# Design review: a nanobody against a Thalassotalea DUF3081 domain-containing protein

Target, a DUF3081 domain-containing protein from Thalassotalea (possibly one domain of it): MENLIDNKLALTAFERITRLGEKTDTGYQFQGVSAWQDYDGYTCFLGYNDVTMTLMFHGKYDIEYSTSDSLKQFMKKINLICAD

Starting nanobody (VHH): QVQLVESGGGSVQAGGSLRLSCAASGRTSSIFMVAWFRQAPGKERENVAVIFIRSGNTYYAESVKGRFTISRDNAKNTVYLQMNSLKPEDTAVYYCAAYERAFDSGGVMGVERYWGQGTQVTVSS

The predicted pose of the binder on its target:
């Protein structure tokens, strides 16, 4: 299941959230998904409910979630954000 | 709040080894990621290694791959950086950072980052 996550899709979502979203105290939010960047310029975070995805250099990532349903809902949101 | 204390720094000859420790205290249950950073004089602080607490996944800067190993104690709350085959260019102050998942009053998820005070590593030729 973890290998089904396309990090290029997540990076596209990150770009759209930061460009189209509302600025928050820690980053940006768009269509319920939060995005923010660490100050090193190479680490990015996406958040939705209990899901945190960390995007790192060279296509590496980690994702934390409580249930498979939480992960599925996160992926649905990411796909919707990227469909435009 | 989370408090981080680094230890294990010192001076070594090139080719030597050091093991750094990052001990976390306070309310640590929401920490999901710990990283080591370093800052050499006149340079920006740079990420060296990362460990994800739940998955155990690790990541390294290209400059330290194969020489440095980040790990966590089974008892929790302590993360290590084993530094082997040290080079003079590894000379820096090393900092650990802990990343906590947090929610504001509106339910918006964010990430809080906490720094330790740093520990000096000096590698001589």
């Amino acid at each position: 299941m973890e290998n089904l996550i396309d990090n290029k899709l997540a990076l596209t979502a990150f770009e759209r959230i930061t460009r189209l979203g509302e600025k928050t105290d820690t980053g940006y939010q768009f269509q319920g998904v939060s995005a923010w960047q660490d100050y090193d310029g190479y680490t990015c975070f996406l958040g939705y409910n209990d899901v945190t995805m960390t995007l790192m250099f060279h296509g590496k990532y980690d994702i934390e979630y409580s249930t498979s349903d939480s992960l599925k809902q996160f992926m649905k949101k990411i796909n919707l954000i990227c469909a435009d | 709040q989370v408090q981080l204390v680094e230890s294990g720094g010192g001076s070594v000859q090139a080719g030597g080894s050091l093991r750094l420790s990052c001990a976390a205290s306070g309310r640590t249950s929401s920490i999901f990621m710990v990283a080591w950073f370093r800052q050499a004089p006149g340079k920006e602080r740079e990420n060296v290694a990362v460990i994800f607490i739940r998955s155990g996944n690790t990541y390294y800067a290209e400059s330290v791959k194969g020489r440095f190993t980040i790990s966590r104690d089974n008892a929790k709350n302590t993360v290590y950086l084993q530094m082997n085959s040290l080079k003079p260019e590894d000379t820096a102050v090393y900092y650990c950072a802990a990343y906590e998942r947090a929610f504001d009053s509106g339910g918006v998820m964010g990430v809080e980052r906490y720094w330790g005070q740093g520990t000096q590593v000096t590698v001589s030729s």

The site lies mostly on the target's β-strands. Target W36, F45, M56 and F57 offer nonpolar surface, T52 and T54 are small and polar, and K60, D62 and E64 add charge. Adjoining target loops supply T26, N49, H58 and the acidic stretch D38, Y39 and D40.

The starting binder rests CDR1 residues F32 and M33 on target F45, lays CDR2 along the target from T54 to Y65, and reaches target W36 and D38 with CDR3. Numbering is sequential along each chain and follows no antibody scheme.

All structures and binding outcomes here are computed predictions, with no measured affinities behind them. Each mutant is built on the current lead, the best design so far, and compared with it.

## CDR2 at target M56, and CDR3 at the acidic loop

Y59W, in CDR2, is predicted to boost binding and becomes the current lead. The tyrosine lies against target M56 and K60 and hydrogen-bonds to the backbone of target Y61. Tryptophan gives up that bond but adds target F57, so its larger ring may cover this nonpolar patch better. Changes elsewhere could also contribute, including a new salt bridge from binder R113 to target D40.

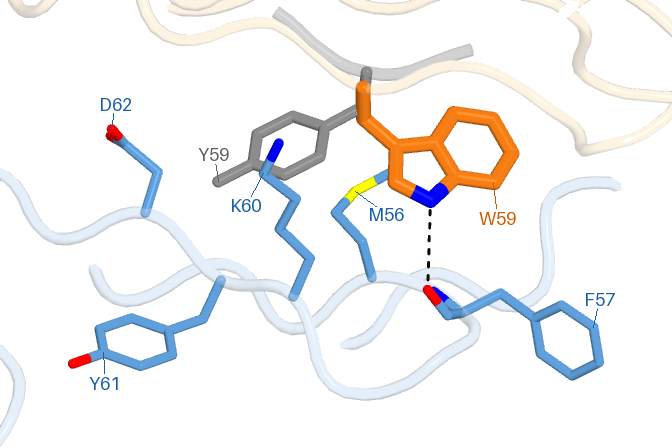
Y59W beside target M56, F57, K60 and Y61, with the old side chain in gray, the new one in orange and target residues in blue. Only one of the repeated predictions is pictured each time, with dashes for its possible hydrogen bonds; the text goes by what most predictions agree on, which may be fewer bonds.

With Y99N/R113K in CDR3, predicted affinity is much lower. Binder Y99 hydrogen-bonds to target D38 and leans on target F45, whereas the shorter asparagine hardly reaches either. Lysine keeps the arginine's salt bridge to target D38 but loses the one to D40, and the binder shifts on the site. Both swaps reduce contact with the same loop, so their effects cannot be separated.

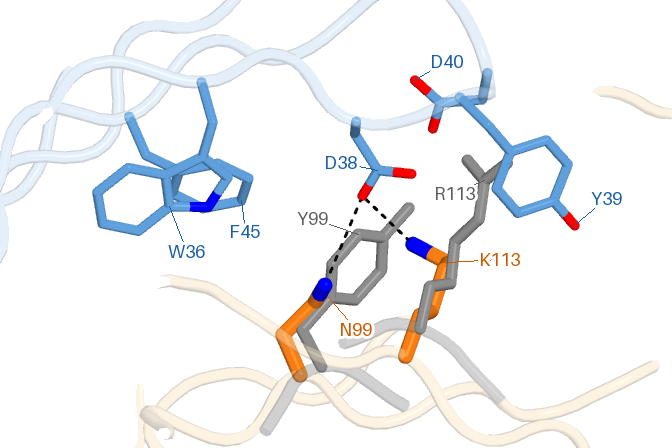
Y99N/R113K with target W36, D38, Y39, D40 and F45.

## CDR1 and CDR2 along the strands

F32L/V108F is predicted to be neutral and is not carried forward. In CDR1, leucine holds on to target F45 while losing the phenylalanine's contact with target T52. In CDR3, V108 sits against target T24 and Q29, but its bulkier replacement only grazes target S34. Binder R101 settles against target T52, which may offset some of the loss.

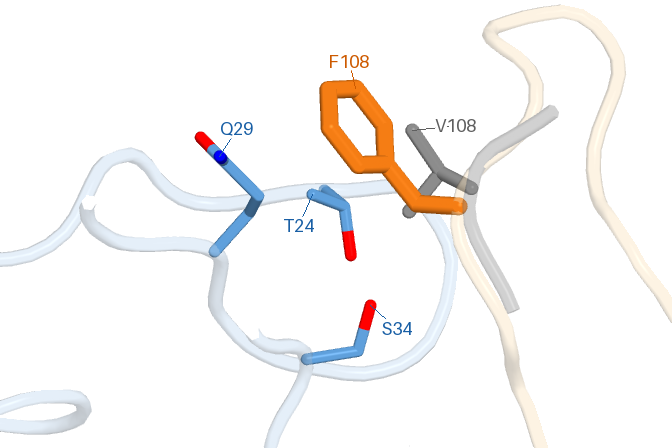
V108F near target T24, Q29 and S34.

The modelled interaction gets much weaker with F32N/T58W, and no reliable bound arrangement emerges. Asparagine puts a small polar amide where binder F32 covers target F45 and T52. In CDR2, a bulky tryptophan replaces a threonine that only brushes target K60. Loss of nonpolar cover over F45 would fit the apparent tolerance for leucine at binder position 32, but crowding at 58 is also possible.

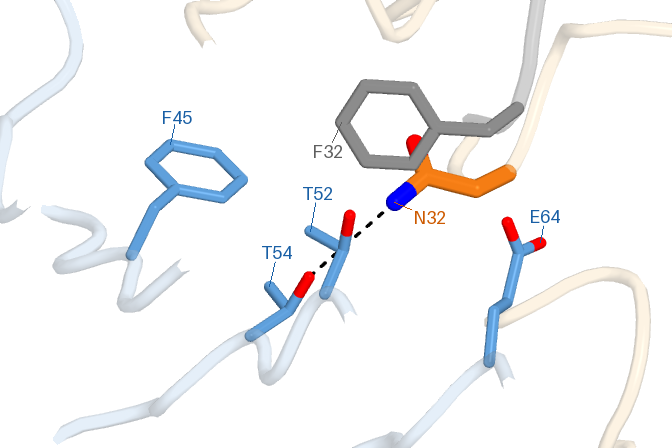
F32N with target F45, T52, T54 and E64.

F52L/R54E, both in CDR2, is expected to be a far weaker binder, and its placement on the target is uncertain. In the current lead, the F52 ring spans target T54, M56 and D62, while R54 lies along target E64. Leucine offers less flat surface, and glutamate brings negative charge toward an already acidic strand. Repulsion is a plausible cause, though neither swap is tested alone.

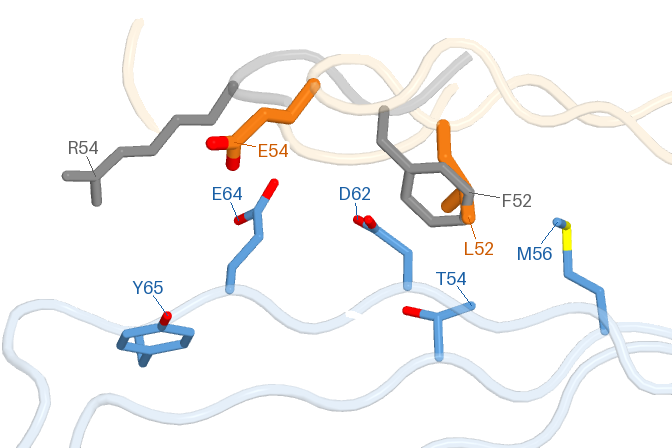
F52L/R54E with target T54, M56, D62, E64 and Y65.

W59Y/E112D is predicted to be strongly deleterious. Back at binder position 59, tyrosine keeps target M56 and K60 but loses F57. Binder F37 also leaves target D40 and G41, and binder R113 loses its bridge to D40. This largely undoes the gains seen with Y59W. CDR3 position 112 has no lasting target contact with either acid, although an effect on loop shape cannot be excluded.

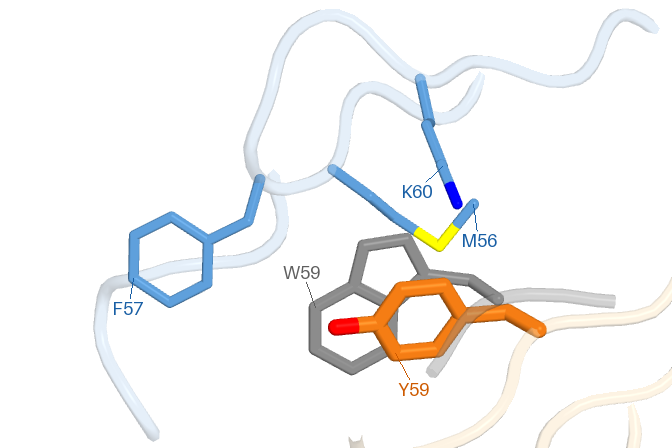
W59Y against target M56, F57 and K60.

For F52K/T58Y, predicted affinity is far lower, and the complex has no dependable geometry. Lysine could in principle pair with target D62, but it removes the ring that covers target T54 and M56. Tyrosine adds bulk at binder position 58, which scarcely meets the target. Each position has now featured in two poor mutants, always alongside another swap.

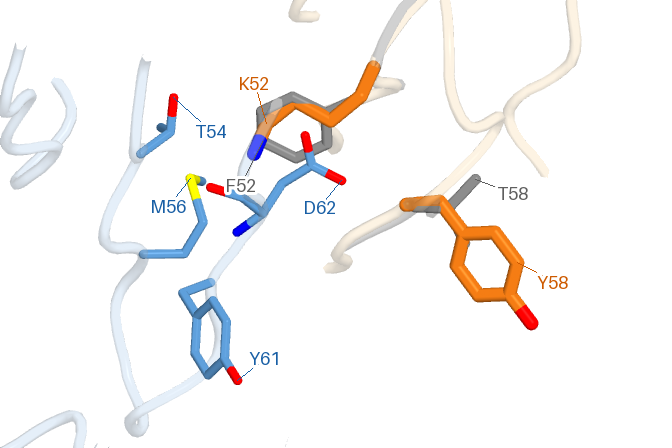
F52K/T58Y laid onto the earlier design's pose, with target T54, M56, Y61 and D62.

## CDR3 from target T26 and N49 to D38

The CDR3 pair F103Y/M109I is predicted to be beneficial, and both swaps join W59 in the current lead. Either ring at binder position 103 only skims target N49. Binder M109 touches target G47 and makes a backbone hydrogen bond to target S34, whereas the isoleucine's backbone bonds to target T26.

Elsewhere, binder V108 takes over the contact with G47, and framework residues R45 and E62 meet target Y39 and H58, respectively. Binder F37 loses target D40 and G41, and binder F52 loses target M56. The benefit may come from this broader resettling, and it cannot be assigned to one swap.

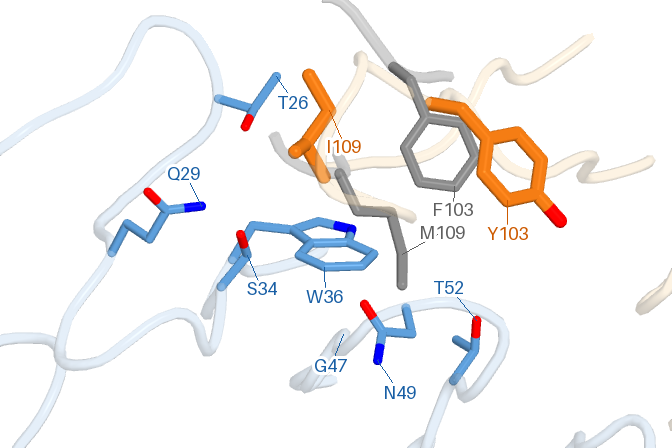
F103Y/M109I with target T26, S34, W36, G47 and N49.

G106P/R113I is predicted to diminish binding sharply, leaving no trustworthy model of the complex. Isoleucine cannot reproduce the salt bridge from binder R113 to target D38, and the arginine also rests on target Y39. Binder G106 has only a faint contact with target N49, but proline there would restrict the shapes open to CDR3. Either change could be responsible.

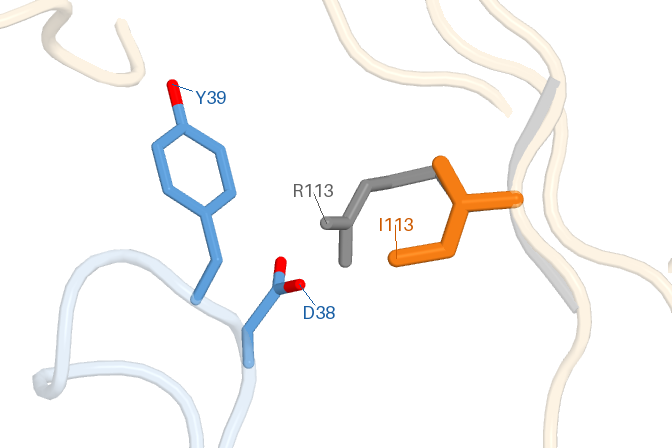
R113I laid onto the earlier design's pose, beside target D38 and Y39.

V50W/I109L makes the modelled interaction far weaker, with no well-defined binding mode. Binder V50, in CDR2, already touches target M56, so a much larger tryptophan may not fit. Leucine moves the side-chain branch at binder position 109 and might disturb the backbone bond to target T26. Without reliable new contacts, both explanations are tentative.

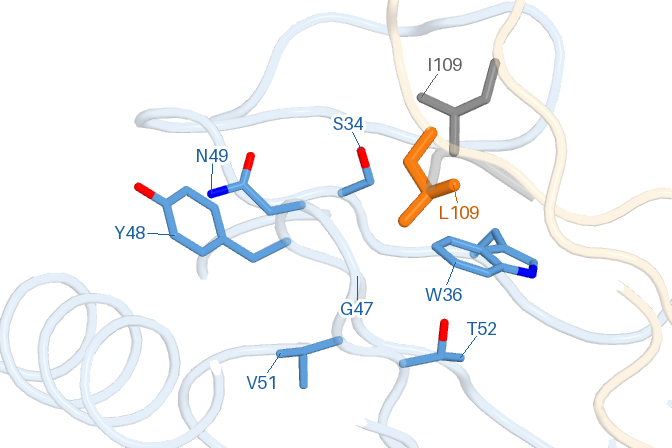
I109L with target S34, W36, G47 and N49.

On its own, V111Y gives much lower predicted affinity. The CDR3 valine nestles against target W36 and F45, and tyrosine keeps both while adding a hydrogen bond to target D38. Farther away, binder F52 regains target M56, but binder R54 loses a salt bridge to target E64 and binder E62 leaves target H58. The local contacts do not explain the drop; the larger ring may fit only at a cost to the rest of the interface.

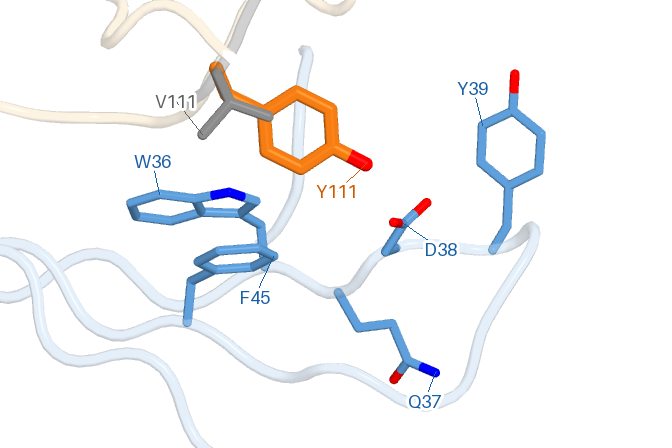
V111Y among target W36, D38, Y39 and F45.

The single swap Y99F is predicted to be highly deleterious. Binder Y99 lies against target D38 and hydrogen-bonds to it, while phenylalanine makes only glancing contact. The two side chains differ by just a hydroxyl, so that group's bond to the acidic loop is very likely what matters.

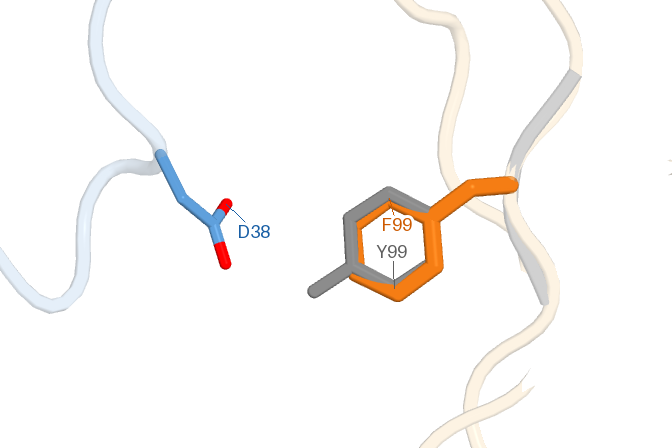
Y99F beside target D38.

The Y103G mutant is expected to be a weaker binder, though the drop is less severe. The tyrosine's light touch on target N49 disappears, as does the contact between binder E62 and target H58. So little direct contact hardly accounts for the result. An aromatic residue may help CDR3 hold its shape, where glycine would loosen it.

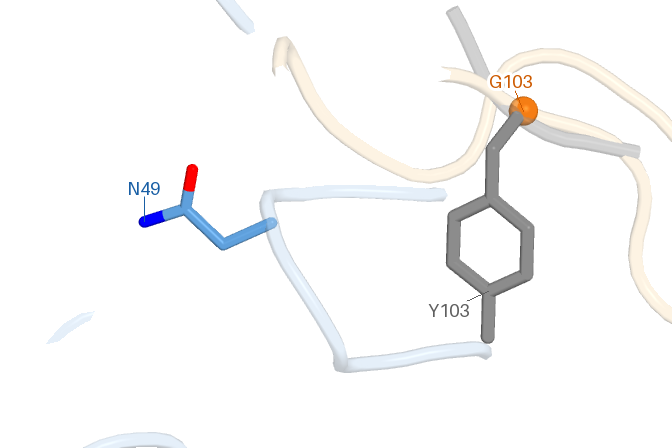
Y103G beside target N49.

## The three CDRs around target F57, T52 and T26

With W59Y/G110P, the modelled interaction gets much weaker. Tyrosine retains target M56 and K60 but lacks the hydrogen bond that binder W59 now makes to the backbone of target F57. In CDR3, proline trades the glycine's marginal contact with target W36 for one with target T26. Binder V108 loses its backbone pairing with target N49, and the framework lets go of target Y39 and H58. Proline may distort the loop, but its share of the loss is unknown.

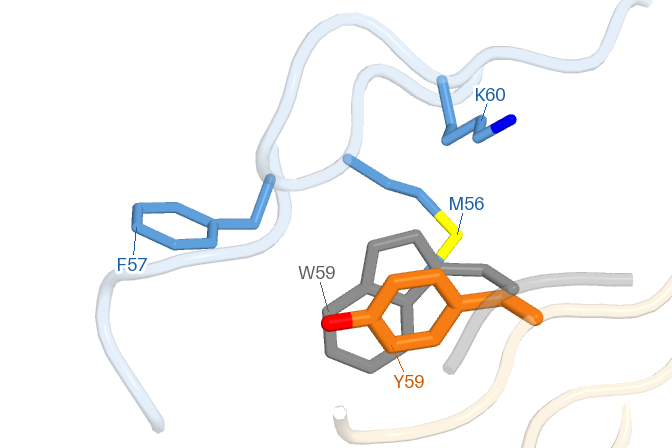
W59Y with target M56, F57 and K60.

F32W/I109L is predicted to diminish binding greatly. In CDR1, tryptophan keeps target F45 and extends to target T52 and E64. Leucine moves the backbone bond of binder position 109 from target T26 to S34 and settles on target W36 and G47. Binder V108 meanwhile leaves target G47 and N49 for Q29. Both new side chains touch more of the target, so the cost may lie in the rearranged CDR3 or in accommodating the tryptophan.

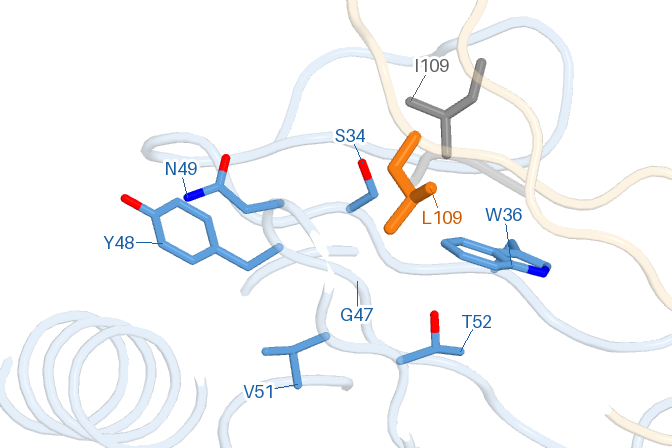
I109L among target S34, W36, G47 and N49.

Predicted affinity is far lower for S55D/R101K, and the binder cannot be placed with confidence. S55 in CDR2 hydrogen-bonds to target D62, so aspartate would set one carboxylate against another. R101 in CDR3 is only loosely in touch with target T52 and E64, and lysine preserves its charge. Repulsion at binder position 55 therefore seems the likelier cause, though it is not isolated.

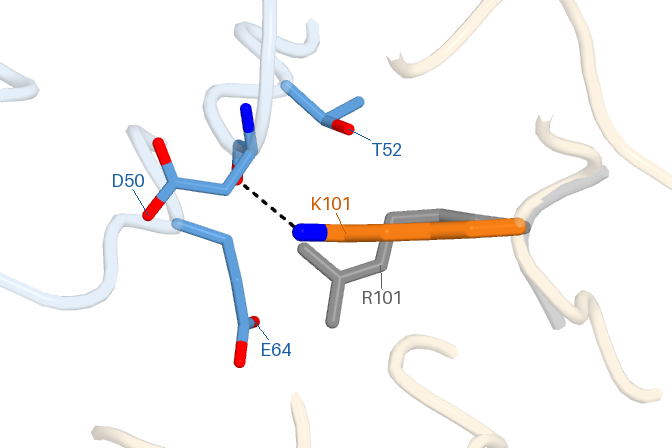
R101K near target D50, T52 and E64.

W59Y/I109F is expected to be a stronger binder and becomes the current lead. Phenylalanine keeps the backbone hydrogen bond to target T26 and also rests against that residue. Tyrosine loses the tryptophan's bond to the backbone of target F57, yet lies against target M56, F57 and K60.

Binder G106 gains a backbone pairing with target N49 and binder F52 recovers target M56, while binder V108 leaves target G47. Because the other mutants containing W59Y fare poorly, F109 is the more plausible source of the gain, but it is never tested alone.

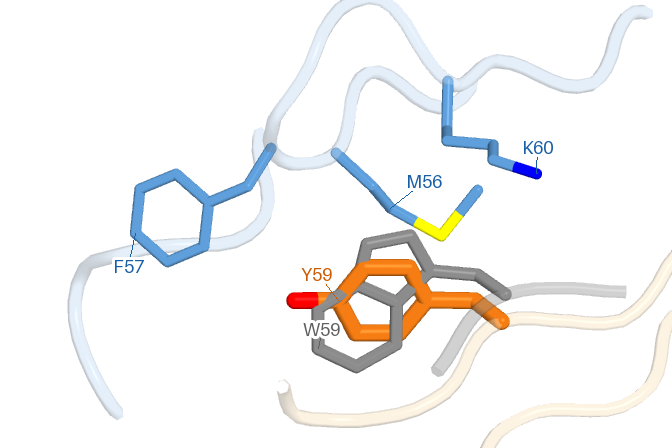
W59Y next to target M56, F57 and K60.

Y99V/G110A is predicted to be severely deleterious. Valine has no steady contact with the target, so the hydrogen bond to target D38 is gone. Alanine, like glycine, only brushes target T26 and W36. The binder shifts, gaining contacts with target F45 and G47 but losing those from G106 to target N49, V108 to target W36 and R45 to target Y39. The result matches the other replacements of Y99, although alanine may contribute.

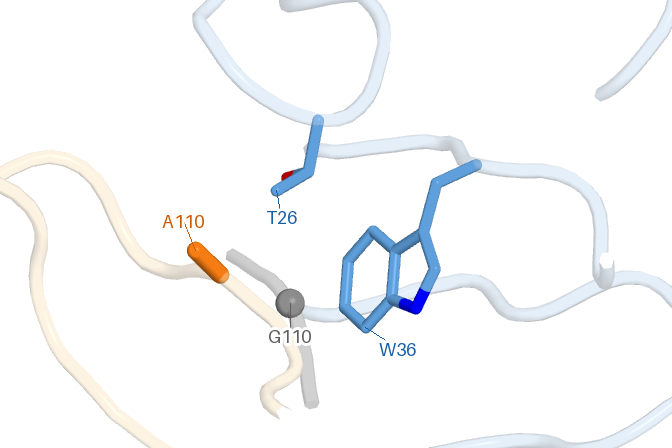
G110A near target T26 and W36.

## The interface as a whole

The best design overall is the lead produced by W59Y/I109F, and its predicted affinity is much higher than that of the starting nanobody. Position 59 has returned to tyrosine, so the net change is F103Y/M109F.

Final nanobody: QVQLVESGGGSVQAGGSLRLSCAASGRTSSIFMVAWFRQAPGKERENVAVIFIRSGNTYYAESVKGRFTISRDNAKNTVYLQMNSLKPEDTAVYYCAAYERAYDSGGVFGVERYWGQGTQVTVSS

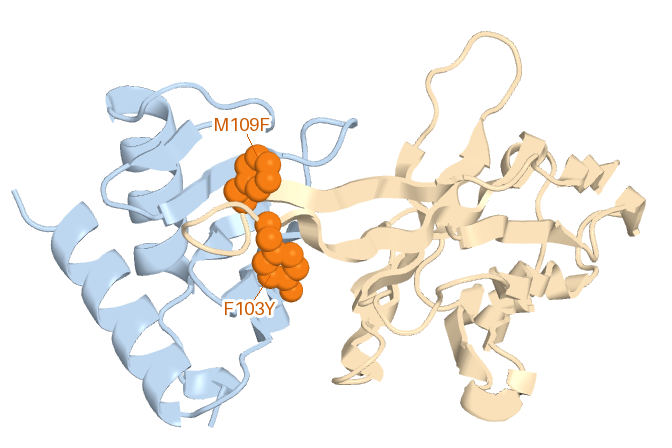
The whole final complex, with the target in pale blue, the binder in pale orange and the side chains that differ from the start as orange spheres.

At the acidic loop, the predictions favor tyrosine at binder position 99 to hydrogen-bond with target D38, and arginine at 113 to form a salt bridge with it. The case for Y99 is the firmer one, since removing only its hydroxyl is very costly. Nearby, framework residues F37, R45 and W115 gather around target Y39, and a compact valine at binder position 111 suits target W36.

Along the strands, the favored binder has nonpolar side chains at 32 and 33 over target T52 and F45, and a phenylalanine at 52 over target T54 and M56. It has an aromatic ring at 59 against target M56, F57 and K60, where tryptophan is preferred in the only isolated comparison but tyrosine serves alongside F109. Neutral binder residues S55 and N57 hydrogen-bond to target D62, while binder R54 and R101 pair with target E64.

In the middle of CDR3, the predictions favor an aromatic residue at 103, phenylalanine at 109 against target T26, and a backbone that lets binder G106 and V108 pair with target N49. They disfavor tyrosine at 111 and glycine at 103. On the less certain evidence of paired swaps, they also argue against acids at binder positions 54 and 55, loss of the ring at 52, bulky rings at 50 and 58, leucine at 109, and proline at 106 or 110.